User: The target is a Bacillales protein with an Activator of Hsp90 ATPase homologue 1/2-like C-terminal domain, and the binder is a nanobody. Each chain is numbered sequentially, without antibody numbering.

Target, possibly a single domain: MLAVVQQVGNETIVKFERKLKHSVEKVWSYLTDNDKLPQWFPELRVEDLRQGGKITFDLGDGTYEDIEILDYKEFAVLEYTWGEDRVRFELYPDPEGCRLVLIERITNVTDHTPKDIAGWDVCLDVIEALLGGKTIEARKDVWKVKYEQYVQLFSDL

Starting nanobody: QVQLVESGGGVVQPGRSLRLSCAASGSLYGIHIMGWYRQAPGKQRELVASINTKTGATNYADSVKGRFTISRDNSKNTMYLQMNSLKPEDTAVYYCYAIKRYLRPVDVDDTTDYWGQGTQVTVSS

The two are predicted to dock like this:
Amino acid sequence: MLAVVQQVGNETIVKFERKLKHSVEKVWSYLTDNDKLPQWFPELRVEDLRQGGKITFDLGDGTYEDIEILDYKEFAVLEYTWGEDRVRFELYPDPEGCRLVLIERITNVTDHTPKDIAGWDVCLDVIEALLGGKTIEARKDVWKVKYEQYVQLFSDL
Amino acid sequence: QVQLVESGGGVVQPGRSLRLSCAASGSLYGIHIMGWYRQAPGKQRELVASINTKTGATNYADSVKGRFTISRDNSKNTMYLQMNSLKPEDTAVYYCYAIKRYLRPVDVDDTTDYWGQGTQVTVSS
């Protein structure tokens, strides 16, 4: 199921929603725990988990990009900078597990935007698989399919 | 959304020096490589020099090693190419370029190349 895209003022808001058959606490650990986060997003590491805190992105050349945590409520909200944009995770308890909402607020849509959004879509698939004790083997091929769908979606805006 | 503006080109005699400048503006987040290419008439565009914006590591074409120096002033978002001991073979249009790397949530390289309009360097007697 593709994300919902909406233009609000001068920003573009992209919203993903997933119903997960796992507790809020377990899902949260995949967003925040350095033993689990790199399993779906290898470049990220939490350095200081609080509002105003820091996540680092490993650029692969011995350098790192600093990412600021903009909003934090344990087991509920994690929002951080994402280049010139921002991403926000919200978790809601559900009788059968957890409802995960991922929101990206995009300052300027560019040719990069569909690539980034497809990447987040795949990341959510990988998180769900890991929660179930599985992996996704050909995640780049999955990304390519989603990328083409998001290219079309953003071209229709 | 990145704009690169070169300056400092001109006509000089062999053995003289020129200093090129490249001012960068716009959405500069993620620029990790900046550098200079050149293109002589009838030839392919070739790398002259590059610099990693985080590490400061430089790379030079063999034809300019020891004569050209790339540098950067991070506070002014300006890159320089000091060209010493100029030869007629250095005659070309010189282009500033930058590579922007995007943060990405999946292992797919995503970069965008930006180019300036070019500045002419002519080395002749």
């Amino acid at each position: 199921m593709l994300a919902v895209v909406q233009q609000v003022g001068n920003e573009t808001i992209v919203k993903f929603e997933r119903k997960l058959k796992h507790s809020v606490e377990k899902v949260w650990s995949y967003l925040t725990d350095n033993d689990k986060l790199p399993q779906w997003f290898p470049e990220l590491r939490v350095e200081d988990l609080r509002q105003g805190g820091k996540i680092t992105f490993d650029l692969g050349d011995g350098t790192y990009e600093d990412i600021e945590i903009l909003d934090y409520k344990e087991f509920a909200v994690l929002e951080y900078t994402w280049g010139e944009d921002r991403v926000r995770f919200e978790l809601y308890p559900d009788p059968e597990g957890c409802r995960l909402v991922l929101i990206e607020r995009i300052t300027n849509v560019t040719d990069h935007t569909p690539k980034d959004i497809a990447g987040w879509d795949v990341c959510l698939d990988v998180i769900e698989a890991l929660l179930g004790g599985k992996t996704i083997e050909a995640r780049k091929d999955v990304w390519k399919v989603k990328y083409e769908q998001y290219v079309q979606l953003f071209s229709d805006l | 959304q990145v704009q690169l503006v070169e300056s400092g080109g001109g006509v000089v005699q062999p053995g003289r020096s020129l200093r090129l400048s490249c001012a960068a503006s716009g959405s500069l987040y993620g620029i990790h490589i900046m550098g200079w290419y050149r293109q002589a008439p009838g030839k392919q565009r070739e790398l002259v020099a590059s610099i990693n914006t985080k590490t400061g590591a430089t790379n030079y074409a063999d034809s300019v090693k020891g004569r050209f120096t790339i540098s950067r002033d991070n506070s002014k978002n300006t890159m320089y190419l000091q060209m010493n001991s100029l030869k007629p073979e250095d005659t070309a249009v010189y282009y500033c370029y930058a590579i922007k790397r995007y943060l990405r949530p999946v292992d797919v390289d995503d970069t965008t190349d930006y180019w300036g309009q070019g500045t002419q360097v002519t080395v002749s007697s």

What is the site like?

Expert: The target offers aromatic side chains (Phe41, Phe57, Trp82, Trp120, Trp143), acidic ones (Asp61, Glu65, Glu84) and a helical stretch bearing His112 and Lys115. All structures and binding outcomes here are computed, not measured.

User: In the opening round, will the target be bound less tightly after Arg101→Ile/Leu103→Tyr?

Expert: Yes, far less tightly, by prediction. In the starting design, our baseline, binder Arg101 hydrogen-bonds to the backbone of target Leu59, and binder Leu103 rests against target Phe57 and Trp82. The variant has no reliable pose. Isoleucine cannot make that side-chain bond and tyrosine may be too bulky, but the effects cannot be separated.

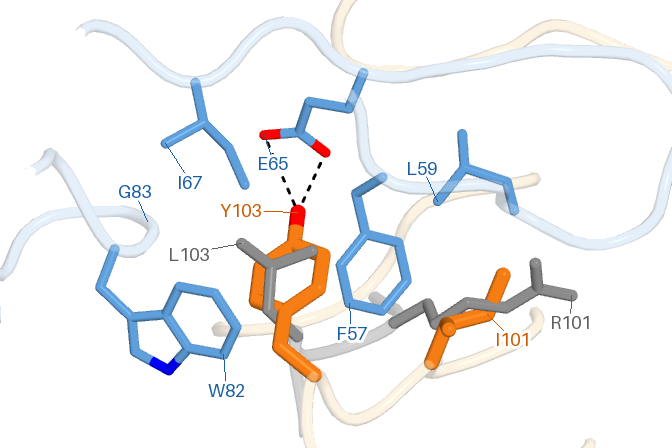
Arg101→Ile/Leu103→Tyr near target Phe57, Leu59 and Trp82, with old side chains gray, new ones orange and target residues blue. Only one of the repeated predictions is pictured each time, with dashes for its possible hydrogen bonds; the text counts only contacts that most of the models share.

User: Could Lys54→Val cost the binder some of its grip?

Expert: Yes, the predicted grip loosens. In CDR2, binder Lys54 lies along target Leu59 and Thr63 and forms a salt bridge with Glu65. Valine is short and uncharged, but with the variant's placement uncertain, the cause is too.

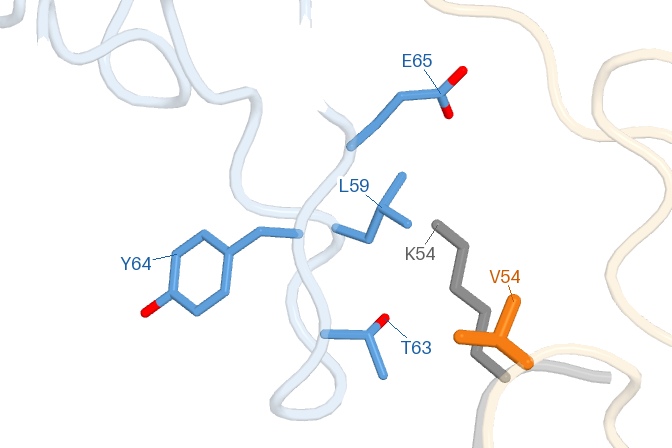
Lys54→Val beside target Leu59, Thr63 and Glu65.

User: How does the Val106→Ile variant bind compared with the baseline?

Expert: It is predicted to bind more tightly, and becomes the baseline. This CDR3 residue keeps its contacts with target Gly119 and Trp143 and now reaches Arg139 and Lys140. The extra carbon probably fills spare room.

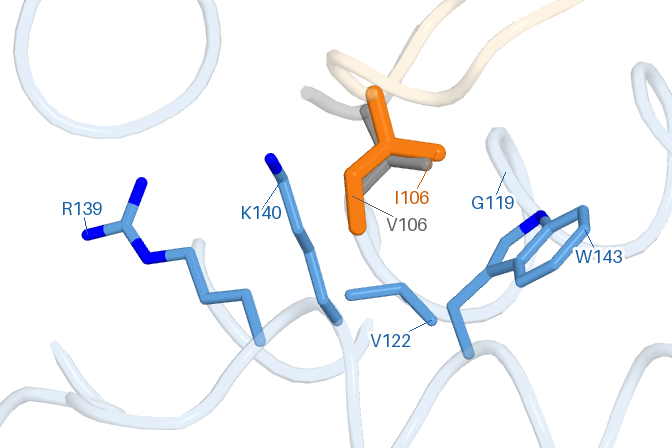
Val106→Ile among target Gly119, Arg139, Lys140 and Trp143.

User: Is Ser27→Asn/Lys54→Gly worth synthesizing for tighter binding?

Expert: Probably not; predicted binding is about the same, so the baseline stays. Binder Asn27 hydrogen-bonds to target Glu84 as serine does. Gly54 gives up lysine's bonds to target Tyr64 and Glu65 and only grazes Thr63, while binder Asn52 gains a hydrogen bond to target Asp61. Lysine thus seems dispensable here, and valine's trouble may be its branched shape.

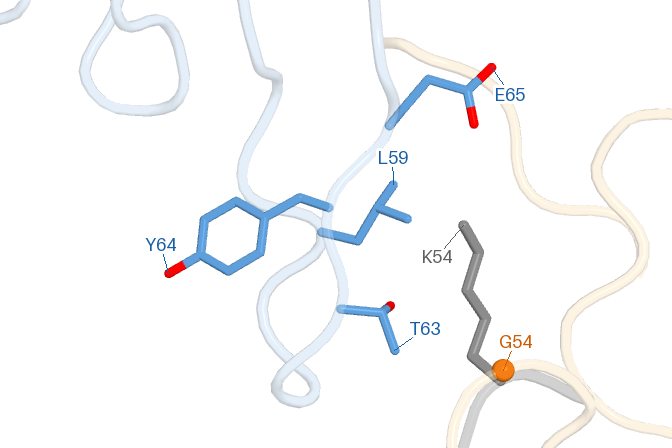
Lys54→Gly beside target Thr63, Tyr64 and Glu65.

User: Should I expect Tyr29→Val/Asp110→His to boost binding?

Expert: No, expect a decline. In CDR1, binder Val29 still touches target Gly83 and Glu84 but loses tyrosine's contact and hydrogen bond with Glu65. Binder His110 keeps a hydrogen bond to target His112 but not the salt bridge to Lys115, and binder Arg101 loses its bridge to target Asp61. Either change could be responsible.

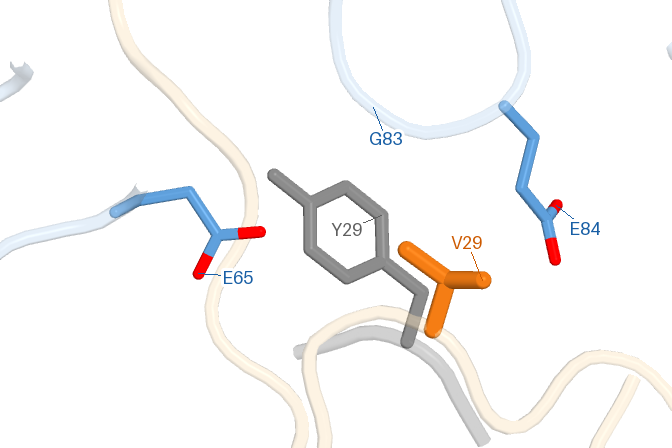
Tyr29→Val beside target Glu65, Gly83 and Glu84.

User: Will binding be less tight after Val108→Pro?

Expert: Yes, it is predicted to be weaker. Binder Val108 leans on target Trp143, whereas proline sits by target Glu43 and Phe57, and binder Arg104 moves near the similarly charged target Lys115. Proline's constrained backbone probably reshapes CDR3.

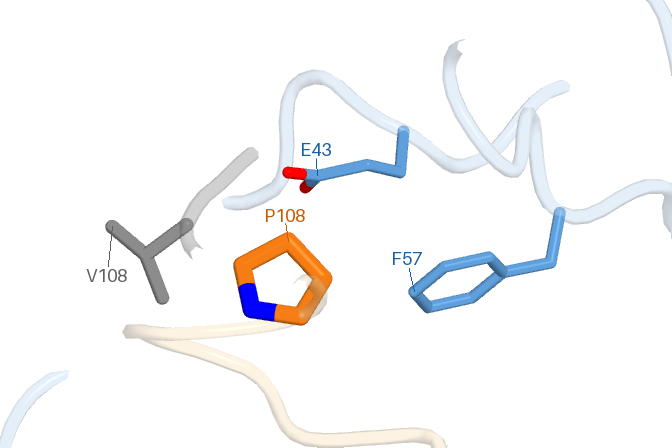
Val108→Pro near target Glu43 and Phe57, with the old binder laid onto the new pose.

User: Could Ser27→Asp/Tyr29→Arg loosen the grip?

Expert: Yes, a looser grip is predicted, with no dependable pose. Binder Ser27 hydrogen-bonds to target Glu84, which aspartate might repel. Arginine could suit this acidic patch by charge, but it removes the binder's ring from target Glu65, Gly83 and Glu84. Neither explanation is isolated.

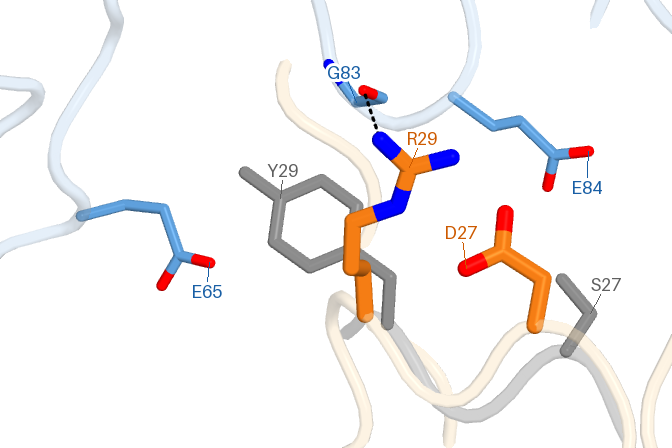
Ser27→Asp/Tyr29→Arg near target Glu65, Gly83 and Glu84.

User: How does Lys100→Gln compare with the baseline?

Expert: It is predicted to bind more weakly. Binder Lys100 forms a salt bridge with target Glu84, while neutral glutamine finds no lasting partner, suggesting that the positive charge helps.

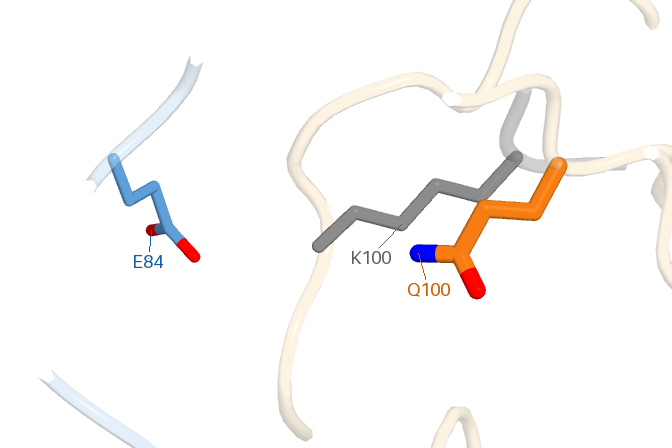
Lys100→Gln beside target Glu84.

User: Is Tyr29→His/Pro105→Gly worth making?

Expert: No, it is predicted to bind far worse, and no trustworthy pose emerges. Binder Pro105 nestles among target Phe41, Trp82, Asp116, Gly119 and Trp120. Glycine would empty that space and make the loop floppier, though swapping the binder's Tyr29 ring for a smaller, more polar one may also contribute.

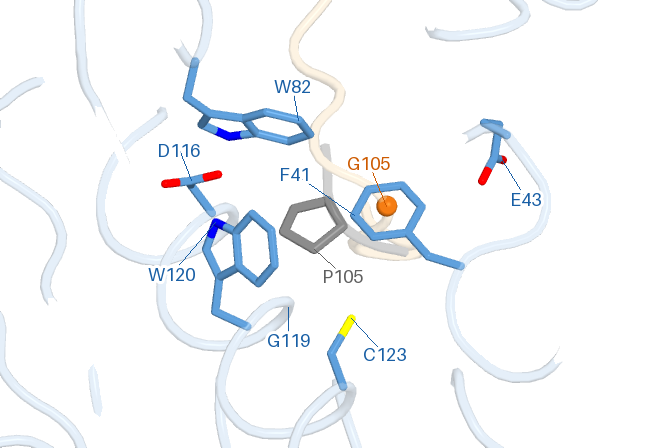
Pro105→Gly near target Phe41, Trp82 and Trp120, with the variant laid onto the earlier design's pose.

User: Should I expect a boost from Tyr29→Phe/Asp110→Asn?

Expert: Yes, a boost is predicted, and both changes enter the baseline. Binder Phe29 still covers target Glu65, Gly83 and Glu84, without tyrosine's hydrogen bond. Asn110 gives up aspartate's bonds to target His112 and Lys115, but binder Arg104 now hydrogen-bonds to the former, and it and binder Asp109 touch the latter. The loop may settle better, though neither change can claim the gain alone.

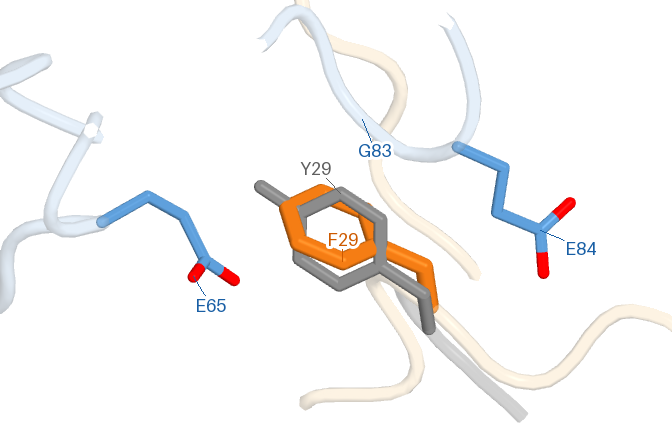
Tyr29→Phe beside target Glu65, Gly83 and Glu84.

User: Will the target be held less tightly after Arg104→Leu?

Expert: No, more tightly according to the prediction, so Leu104 is carried forward. Binder Arg104 bonds to target His112 but puts a positive charge beside Lys115. Leucine lies against target Lys115 and Asp116, plausibly relieving that repulsion. Binder Lys100 and Arg101 also regain salt bridges to target Glu84 and Asp61, respectively.

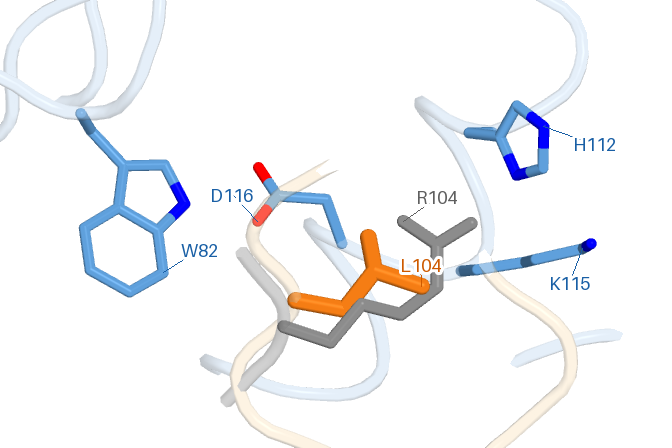
Arg104→Leu near target His112, Lys115 and Asp116.

User: Could Leu103→Lys cost some grip?

Expert: Yes, the modelled grip loosens sharply. Lysine keeps leucine's contacts with target Phe57, Glu65 and Trp82, reaches Ile67 and forms a salt bridge with Glu65. However, binder Lys54 loses its own bridge to that glutamate and its neighbouring contacts. The new bridge may merely replace the old one while forcing a charge into greasy surroundings.

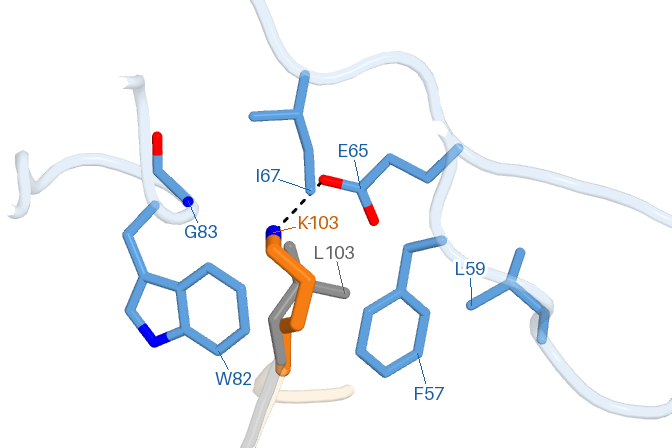
Leu103→Lys among target Phe57, Glu65, Ile67 and Trp82.

User: How does Leu103→Met/Asp109→His bind relative to the baseline?

Expert: Far more weakly, by prediction. Binder Met103 keeps leucine's neighbours and adds target Ile67, but loses the backbone hydrogen bond to Trp82. His109 loses aspartate's backbone bond to target Lys115. Either change might shift the loop.

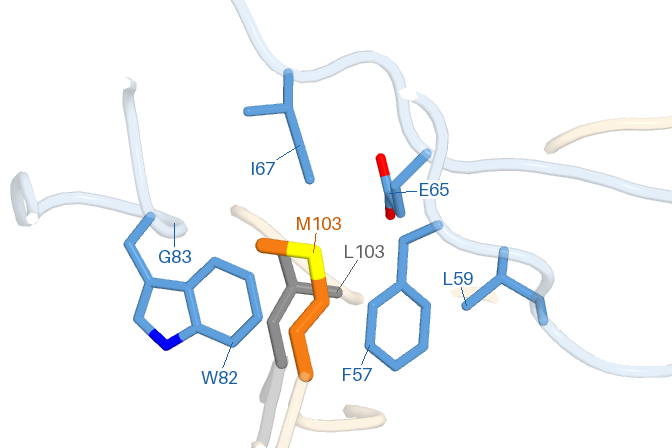
Leu103→Met among target Phe57, Ile67 and Trp82.

User: Is Phe29→Tyr/Tyr102→Met worth synthesizing?

Expert: No, it is predicted to bind worse. Binder Tyr29 restores the hydrogen bond to target Glu65, and Met102 touches target His112 as tyrosine does. Elsewhere, the bridge from binder Lys100 to target Glu84 and the backbone bonds from binder Leu103 and Thr111 to target Trp82 and His112 disappear, although Leu103 gains one to His112. Blame cannot be assigned to one change.

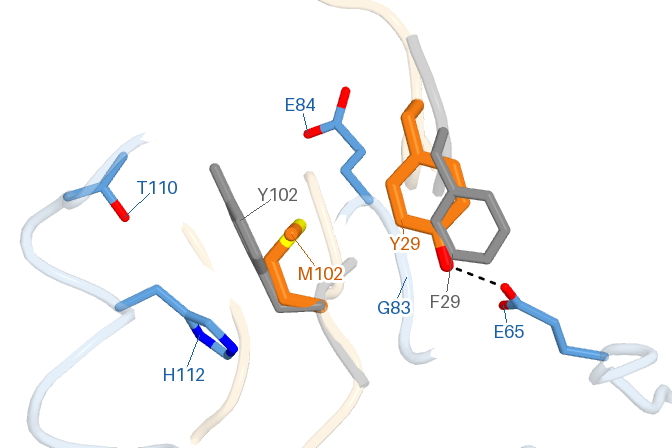
Phe29→Tyr/Tyr102→Met near target Glu65, Glu84 and His112.

User: Should I expect Asn110→Gln to boost binding?

Expert: No, expect a steep decline. Both side chains only brush target His112, though binder Thr111 loses its backbone hydrogen bond to that histidine. The contacts do not explain so large a drop.

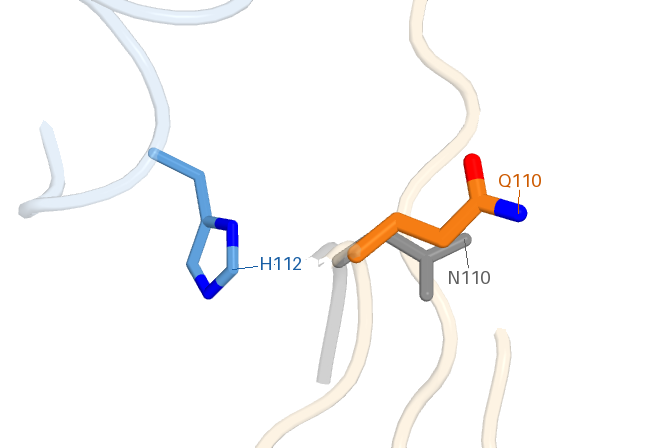
Asn110→Gln beside target His112.

User: Will binding be less tight after Leu103→Thr?

Expert: Yes, it is predicted to be far less tight. Threonine still touches target Phe57 and Trp82 but loses the Glu65 contact and the backbone bond to Trp82. Being smaller and more polar, it probably fills this spot poorly.

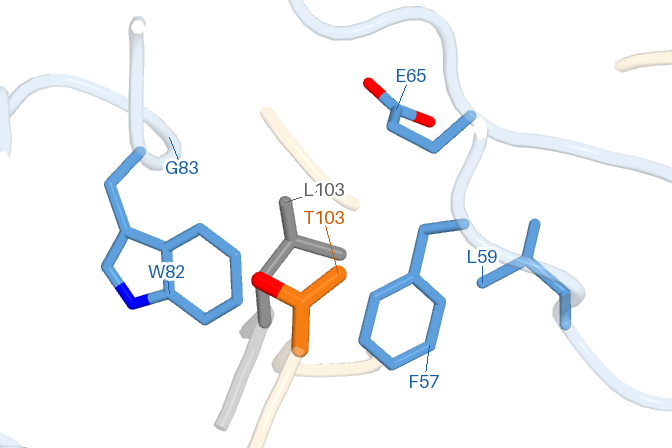
Leu103→Thr among target Phe57, Glu65 and Trp82.

User: Could Val108→Asn/Asp109→Gln loosen the grip?

Expert: Yes, the predicted grip loosens greatly. Binder Val108 sits against target Lys115 and Trp143, whereas asparagine only skims the tryptophan. Gln109 loses aspartate's backbone bond to target Lys115. Lost nonpolar contact and a shifted loop may both contribute.

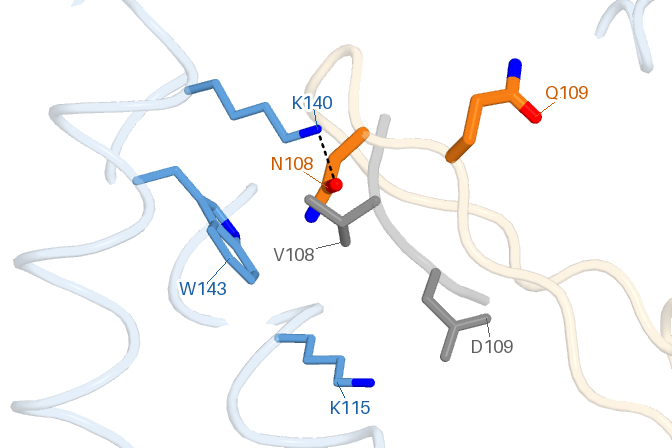
Val108→Asn/Asp109→Gln near target Lys115 and Trp143.

User: Which design comes out best overall?

Expert: The one carrying Tyr29→Phe/Arg104→Leu/Val106→Ile/Asp110→Asn. It is predicted to bind far better than the start, with a confidently modelled interface.

Its sequence: QVQLVESGGGVVQPGRSLRLSCAASGSLFGIHIMGWYRQAPGKQRELVASINTKTGATNYADSVKGRFTISRDNSKNTMYLQMNSLKPEDTAVYYCYAIKRYLLPIDVDNTTDYWGQGTQVTVSS

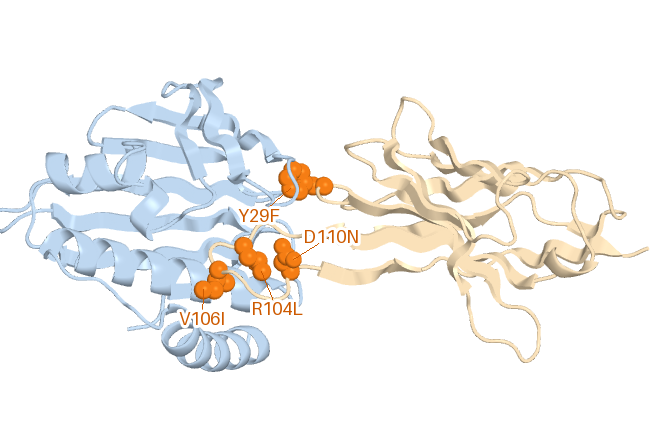
The whole final complex, with the target pale blue, the binder pale orange and side chains that differ from the start as orange spheres.

User: What does this target want from a binder?

Expert: The predictions favor a nonpolar CDR3 centre: binder Leu103 against target Phe57 and Trp82, Leu104 beside Lys115, Pro105 by Phe41 and Trp120, and Ile106 and Val108 against Trp143. Around it, they favor positive binder residues facing target acids, with Lys100 at Glu84 and Arg101 at Asp61, though Lys54 seems less essential. Binder Phe29 with Asn110 is favored as a pair, and keeping Tyr102 and Asp109 is prudent, although none of these four is supported by a gain from changing it alone.

In the binder, the predictions argue against lysine or threonine at 103, arginine at 104, proline at 108, valine at 54 and glutamine at 100 or 110. Changes that disturb CDR3's backbone bonds to target Trp82, His112 and Lys115 also tend to fare poorly, even when they add contacts.